The target is an envelope stress response protein of the Asp23/Gls24 family, possibly a single domain of it. Its binding site spans helices, strands and loops, mixing nonpolar side chains with charged ones.

Target sequence: MNKGLINNNFGQVRISGEVIAMYAGLQAVECFGIVGMAAINMRDGLVRLLKRDSLSKGISVNIIDNKVSIDFHVIVSYGVSIMAVSDNLMTSVKYKVEKFSGMQVDKINVFVEGVRVID

Starting binder, a 79-residue minibinder: SSEELLKAMFQELLDMPEEELERYLEGGPNGELDDEQTMIIIQFAMLLVVTFGGSPAFDPAKVRKLRRVLTRAYRRLNQ

Here is the predicted structure of the unmutated complex.
């Protein structure tokens, strides 16, 4: 099933893969060369993105035995090292998702779908 | 940074009056979210509390309020 069970300050909580995908998308905004994250707040920004499924777009999460696998499908900026973007995603996202969710990240795959010139 | 964004989102939740927060967690500010989308918001907010709720940067009374409201909202939808 695509849900994890965690114990935290709220007790035992089910966490869906979609929540992890949304969080991973927010963390990806810091990675060089990733395009497409809008400024977001709780009141209306996040709600609009949920209605459009924009925040987790290009991110697939699978949770099996409370281990998380994340696939990123990204568009990178022209002139950016694909290897550097991939390394940054893997390093940053793994640590932050593990801290945030309390679940182990088993693997992260990065698929580069295209290249875009930054205006 | 993403951490600064997440802290700002957390502070925004902390600053909502309890009545506004309850309505927000029932289906978004305009009642436009279905139960699945609302649960995503609730779970995300719960993880913000886990991540930042112990930090001295945030008012502990507001954190306790947010935690209580989130717990009720989660239980309502997770039945």
């Amino acid at each position: 099933m695509n849900k994890g069970l965690i114990n935290n300050n709220f007790g035992q909580v089910r966490i869906s893969g979609e929540v992890i995908a949304m969080y991973a998308g927010l963390q990806a905004v810091e990675c060089f060369g990733i395009v497409g994250m809008a400024a977001i707040n709780m009141r209306d920004g996040l709600v609009r993105l949920l209605k459009r499924d924009s925040l987790s777009k290009g991110i697939s999460v699978n949770i099996i035995d409370n281990k998380v696998s994340i696939d990123f499908h990204v568009i990178v900026s022209y002139g950016v090292s694909i290897m550097a973007v991939s390394d940054n995603l893997m390093t940053s996202v793994k640590y932050k998702v593990e801290k945030f969710s309390g679940m182990q990240v088993d693997k992260i795959n990065v698929f580069v779908e295209g290249v875009r010139v930054i205006d | 940074s993403s951490e600064e964004l997440l802290k700002a989102m957390f502070q925004e939740l902390l600053d909502m009056p309890e009545e506004e927060l309850e309505r927000y967690l029932e289906g978004g500010p305009n009642g436009e979210l279905d139960d699945e989308q609302t649960m995503i918001i609730i779970q995300f907010a719960m993880l913000l509390v886990v991540t930042f709720g112990g930090s001295p940067a945030f008012d502990p009374a507001k954190v306790r309020k947010l935690r209580r409201v989130l717990t009720r909202a989660y239980r309502r939808l997770n039945q």

All structures here are computed models of the complex, so every binding outcome is a prediction, not a measurement. Each round mutates the template, the best design so far, and is compared with it. Mutated residues are the binder's, and the residues they touch are the target's.

Problem: In Y24F+L47F, Tyr24 of helix 2 lies against target Met42 and hydrogen-bonds to its backbone, while Leu47 of helix 3 contacts Ile15, Phe100 and Ser101. Is the variant predicted to bind more or less avidly?

Solution: Less avidly, in the prediction, so the template stays. No reliable pose emerges. The missing hydroxyl or the added bulk at 47 could be responsible.

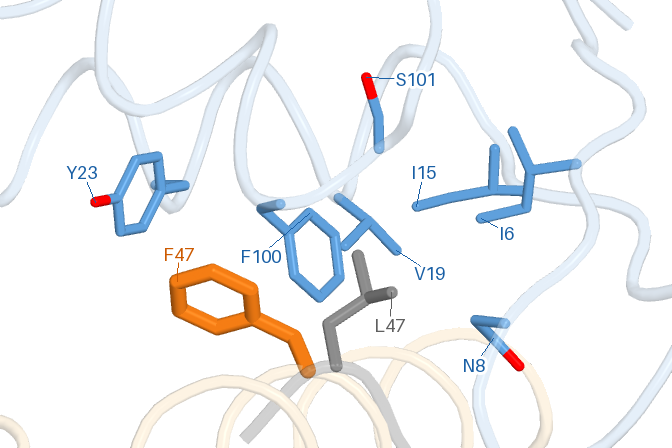
L47F near target Ile15, Phe100 and Ser101, with the old side chain gray, the new one orange and target residues blue. Each close-up shows one of several predicted models, with close polar atoms joined by dashes; the text goes by what most predictions agree on, which may be fewer bonds.

Problem: M46V shortens Met46 of helix 3, which rests on target Phe10 and Val13. Do the models favour or disfavour it?

Solution: They disfavour it, and cannot place the binder confidently. Valine may be too short to cover this nonpolar patch.

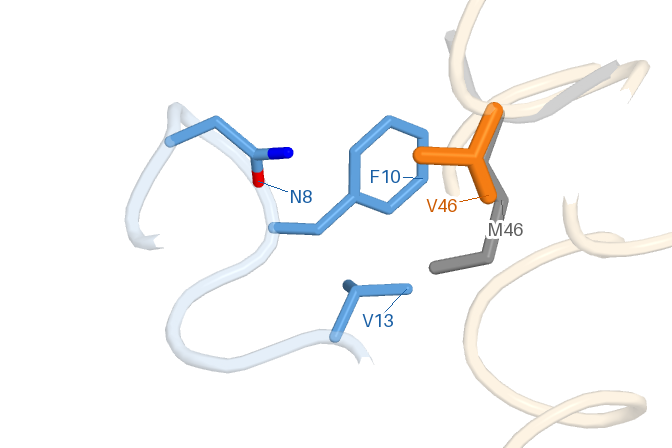
M46V beside target Asn8, Phe10 and Val13.

Problem: Q37E puts a negative charge on helix 3, where Gln37 grazes target Leu50 and Lys51. Is this a predicted gain or loss for binding?

Solution: A predicted gain, and the variant becomes the template. Glu37 settles against both residues and forms a salt bridge with Lys51. Adding a complementary charge without adding bulk probably explains the benefit.

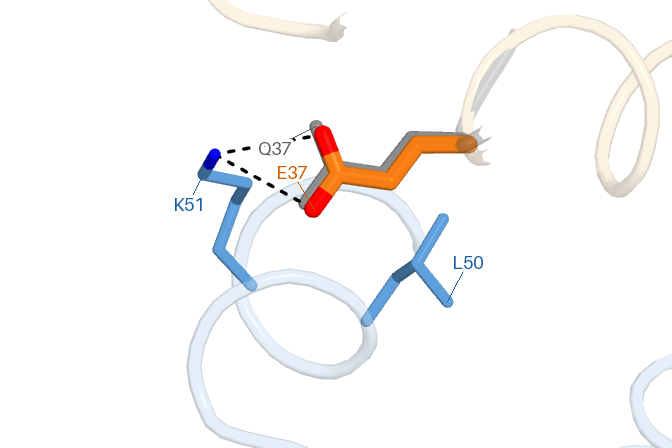
Q37E beside target Leu50 and Lys51.

Problem: E12W replaces Glu12 of helix 1, which touches target Asn41, Met42 and Arg43, hydrogen-bonds to the backbone of the latter two and forms a salt bridge with Arg43. Does it reduce the predicted hold?

Solution: No, the predicted hold is about the same, and the template stays. Trp12 lies against Met42 and Arg43 without the polar bonds, suggesting that these are dispensable.

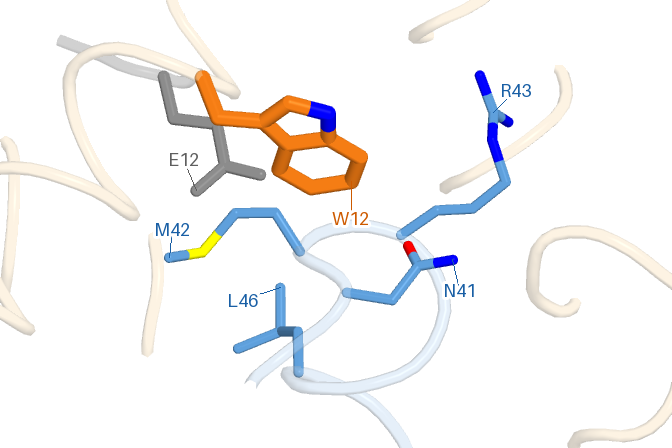
E12W near target Asn41, Met42 and Arg43.

Problem: In L5V+T51N, Leu5 of helix 1 contacts target Ile40, and Thr51 of helix 3 only brushes Phe100. Keep or toss, on predicted binding?

Solution: Keep; predicted binding improves greatly, giving a new template. Val5 retains Ile40, while Asn51 lies against Phe100 and hydrogen-bonds to its backbone. Binder Leu48 now reaches Phe100 too. The longer reach of the amide is a plausible cause, but neither mutation is tested alone.

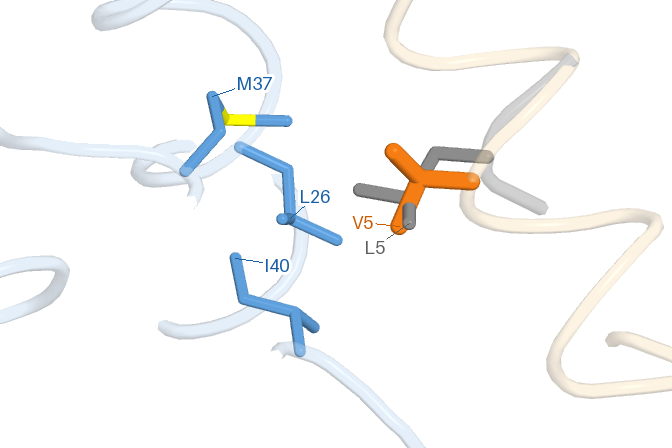
L5V near target Leu26, Met37 and Ile40.

Problem: L47F+L70I changes Leu47, seated on target Ile15, Phe100 and Ser101, and Leu70 of helix 4, which touches Phe10. How well is this variant expected to bind?

Solution: Probably far less well, so it is dropped. Ile70 keeps Phe10, and Phe47 adds Ile6 and Val19 to its partners. However, binder Gln43 loses a hydrogen bond to target Ser16, and binder Phe44 leaves target Val19. The new ring may disturb its neighbours, though L70I could contribute.

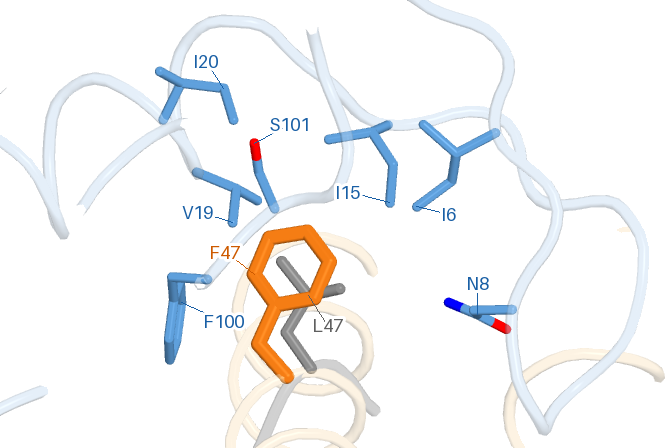
L47F among target Ile6, Ile15, Val19, Phe100 and Ser101.

Problem: V5I+M46I alters Val5, on target Ile40, and Met46, on Phe10 and Val13. Is predicted binding more or less avid?

Solution: About equally avid in the models; the template stands. Ile5 only skims Ile40, while Ile46 keeps both partners. Isoleucine may supply the reach that valine lacks at 46, although the surrounding design also differs.

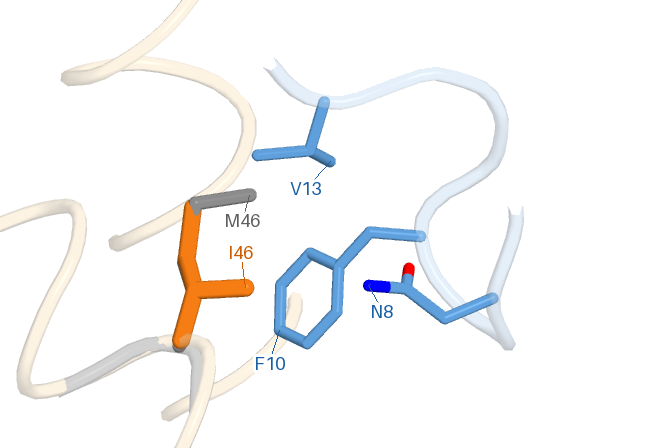
M46I beside target Asn8, Phe10 and Val13.

Problem: L47Y sets a phenol ring where Leu47 meets target Ile15, Phe100 and Ser101. Does the prediction favour or disfavour it?

Solution: It strongly disfavours it, and no dependable pose remains. The pocket probably has trouble accommodating a rigid ring with a polar tip.

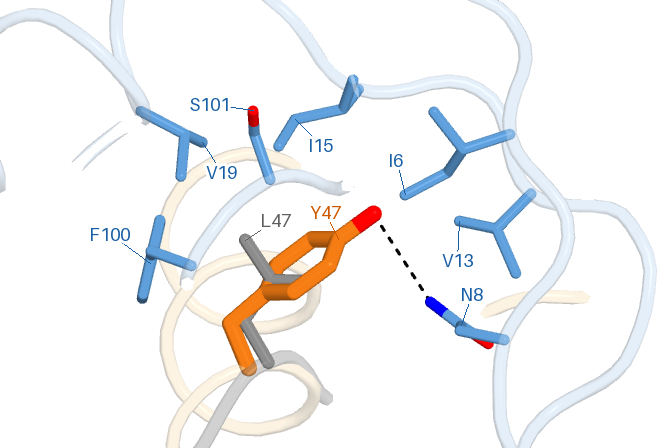
L47Y near target Ile15, Val19, Phe100 and Ser101.

Problem: In L33F+R67Y, Leu33 sits in a loop against target Val47, while Arg67 of helix 4 contacts Asn9 and Phe10 and hydrogen-bonds to the Asn9 backbone. Is the pair a predicted gain or loss?

Solution: Seemingly a large loss in predicted binding, and it is discarded. The binder's placement becomes uncertain, so contacts cannot show which ring is at fault.

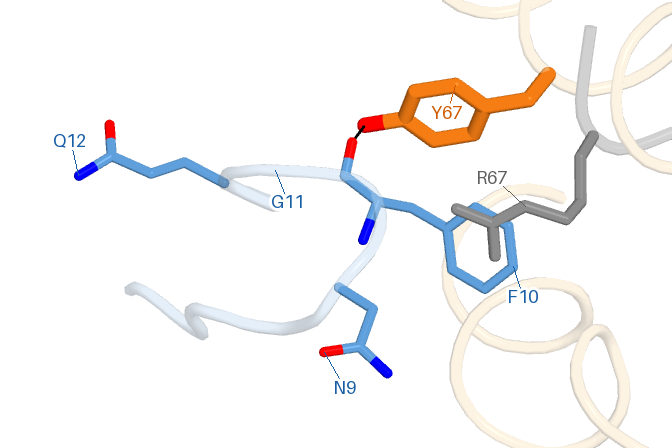
R67Y beside target Asn9, Phe10, Gly11 and Gln12.

Problem: L47V shrinks Leu47, the partner of target Ile15, Phe100 and Ser101. Does this reduce the modelled hold?

Solution: Yes, the modelled hold is much reduced, and leucine stays. Val47 touches Tyr23 and Phe100 but loses Ile15 and Ser101. Binder Phe44 and Leu48 slip off target Phe100, and binder Asn51 loses its hydrogen bond there. An underfilled pocket seems to unsettle the whole patch.

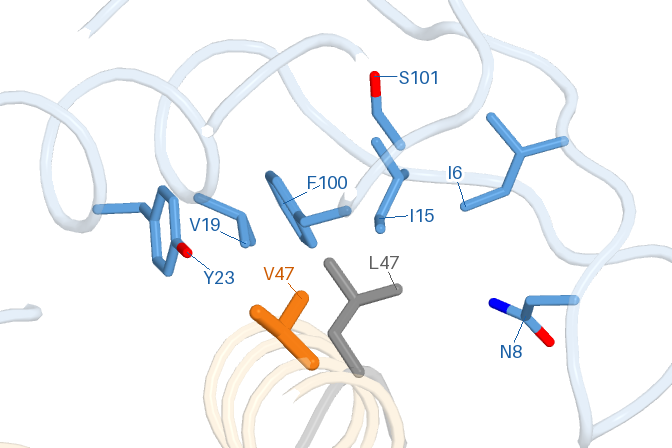
L47V near target Ile15, Tyr23, Phe100 and Ser101.

Problem: E12K+V49M reverses the charge of Glu12, which bonds to target Met42 and Arg43, and lengthens Val49 of helix 3, which rests on Phe10. Keep or toss?

Solution: Either would do, as predicted binding hardly moves; the template is retained. Lys12 scarcely reaches Arg43, and Met49 keeps Phe10. The salt bridge again looks unnecessary, unless the mutations offset each other.

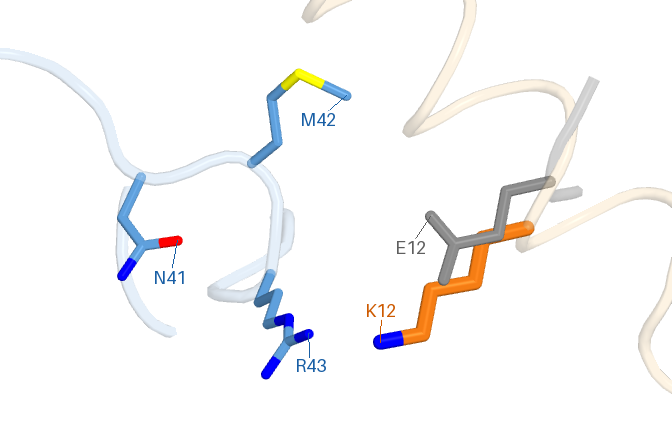
E12K near target Asn41, Met42 and Arg43.

Problem: E12Q neutralises Glu12, with its backbone hydrogen bonds to target Met42 and Arg43 and its salt bridge to Arg43. How well is the variant expected to bind?

Solution: Probably better than before, and it becomes the template. Gln12 only brushes Arg43 and Gly45, while binder Ser2 and Leu6 gain contact with target Leu26. Helix 1 may settle differently, but Leu6 also gains this contact with Trp12 and Lys12, so the contacts do not fully explain the improvement.

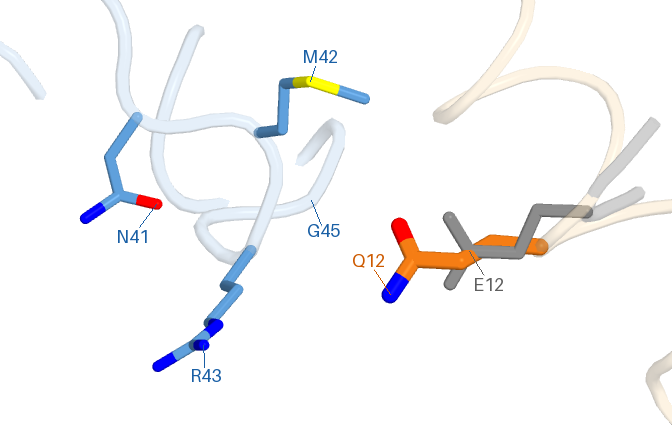
E12Q near target Met42, Arg43 and Gly45.

Problem: L47K introduces a positive charge where Leu47 meets target Ile15, Phe100 and Ser101. Is the variant predicted to bind more or less avidly?

Solution: Far less avidly, in the prediction, and it is set aside. No trustworthy pose is found. Burying a charge among mostly nonpolar residues is probably costly.

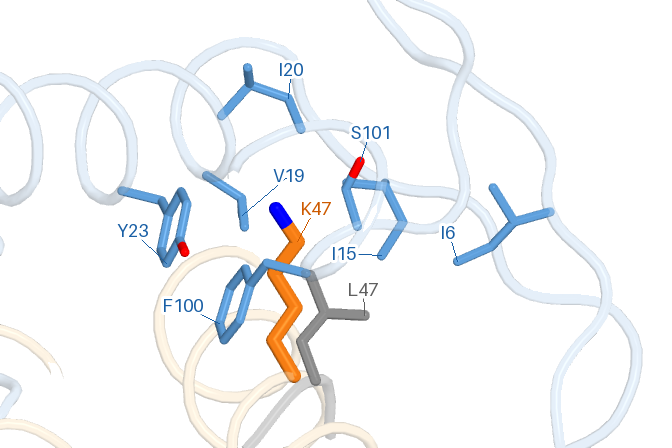
L47K, laid onto the earlier design's pose, near target Ile15, Phe100 and Ser101.

Problem: A8V enlarges Ala8 of helix 1, which grazes target Met42. Do the models favour or disfavour it?

Solution: Neither, it seems, so alanine stays. Val8 also just grazes Met42, probably lying too far out to add useful packing.

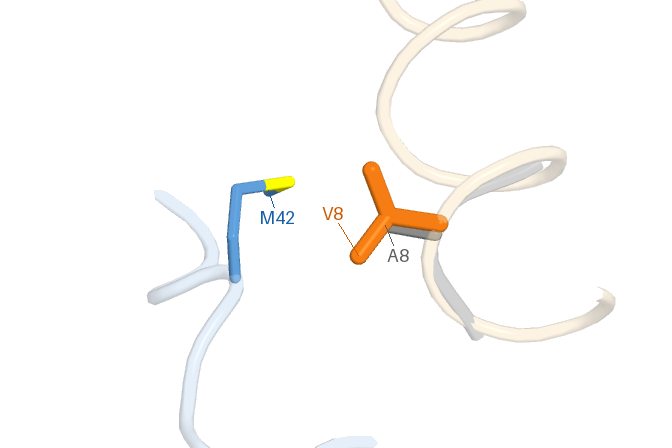
A8V beside target Met42.

Problem: E3H removes the charge of Glu3 in helix 1, which has only a glancing contact with target Glu30. Is it a predicted gain or loss?

Solution: Seemingly neither, and the template is unchanged. His3 stays just as marginal, suggesting little repulsion between the acids to relieve.

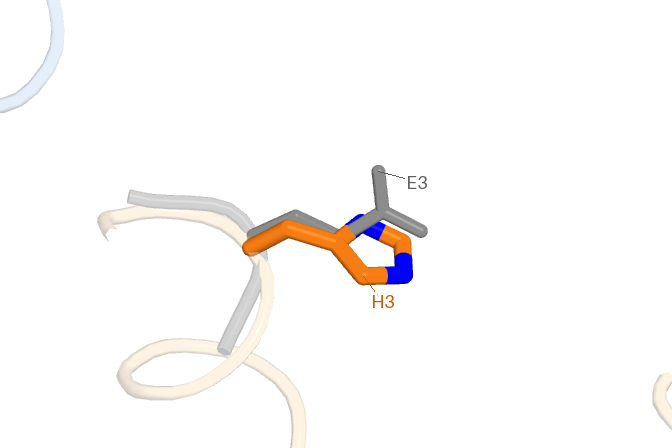
E3H, with no target residue close enough to be drawn.

Problem: In F52Y+R67Q, Phe52 of helix 3 has no consistent target partner, while Arg67 contacts target Asn9 and Phe10 and hydrogen-bonds to Asn9 and its backbone. Does the pair reduce the predicted hold?

Solution: No, the predicted hold is much the same, and the template stays. Tyr52 finds no steady partner either. Gln67 keeps Phe10 and the backbone bond, which may be all this position needs.

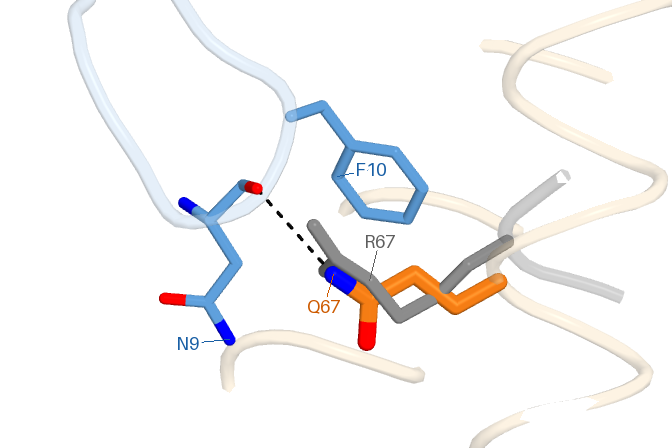
R67Q beside target Asn9 and Phe10.

Problem: A8R+L70V changes Ala8, at the fringe of target Met42, and Leu70, on Phe10. Keep or toss?

Solution: Either; predicted binding is about unchanged, and the template is kept. Arg8 remains peripheral and Val70 still meets Phe10, so both positions appear tolerant.

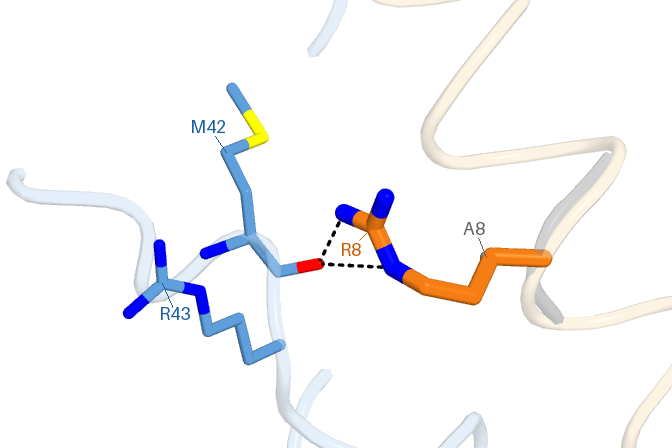
A8R near target Met42 and Arg43.

The best design carries L5V+E12Q+Q37E+T51N. It has a confidently modelled interface and is predicted to bind far better than the start.

Final sequence: SSEEVLKAMFQQLLDMPEEELERYLEGGPNGELDDEETMIIIQFAMLLVVNFGGSPAFDPAKVRKLRRVLTRAYRRLNQ

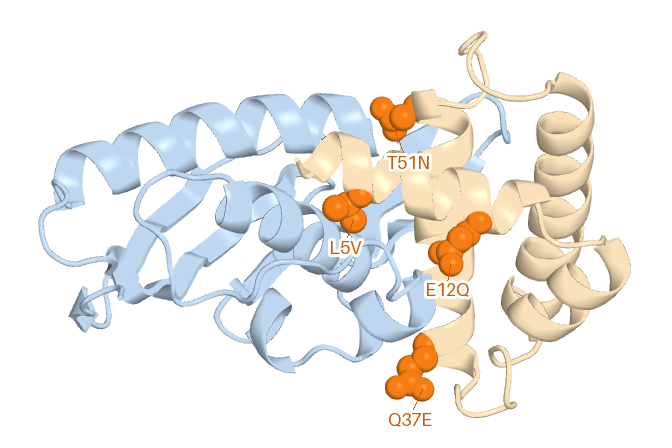
The final complex, target pale blue and binder pale orange, with side chains that differ from the start as orange spheres.

The predictions favour a nonpolar face on binder helix 3. Leu47 is the most demanding position tested, fitting against target Ile15, Phe100 and Ser101. Valine, tyrosine and lysine each fare far worse there, and both variants containing Phe47 lose ground. Position 46 appears to need methionine or isoleucine, rather than valine, over target Phe10 and Val13. Binder Ile40, Ile41 and Phe44 complete this face, though they are untested.

Around that core, the models favour an acid at binder position 37 facing target Lys51, glutamine at 12, and Asn51 bonding to the target Phe100 backbone, adopted together with Val5. Binder positions 3, 8, 49, 52 and 70 appear more forgiving, and 67 seems to accept a smaller polar side chain, whereas aromatic rings at 33 and 67 together are best avoided. Above all, the predictions favour a close fit in the core over simply adding contacts.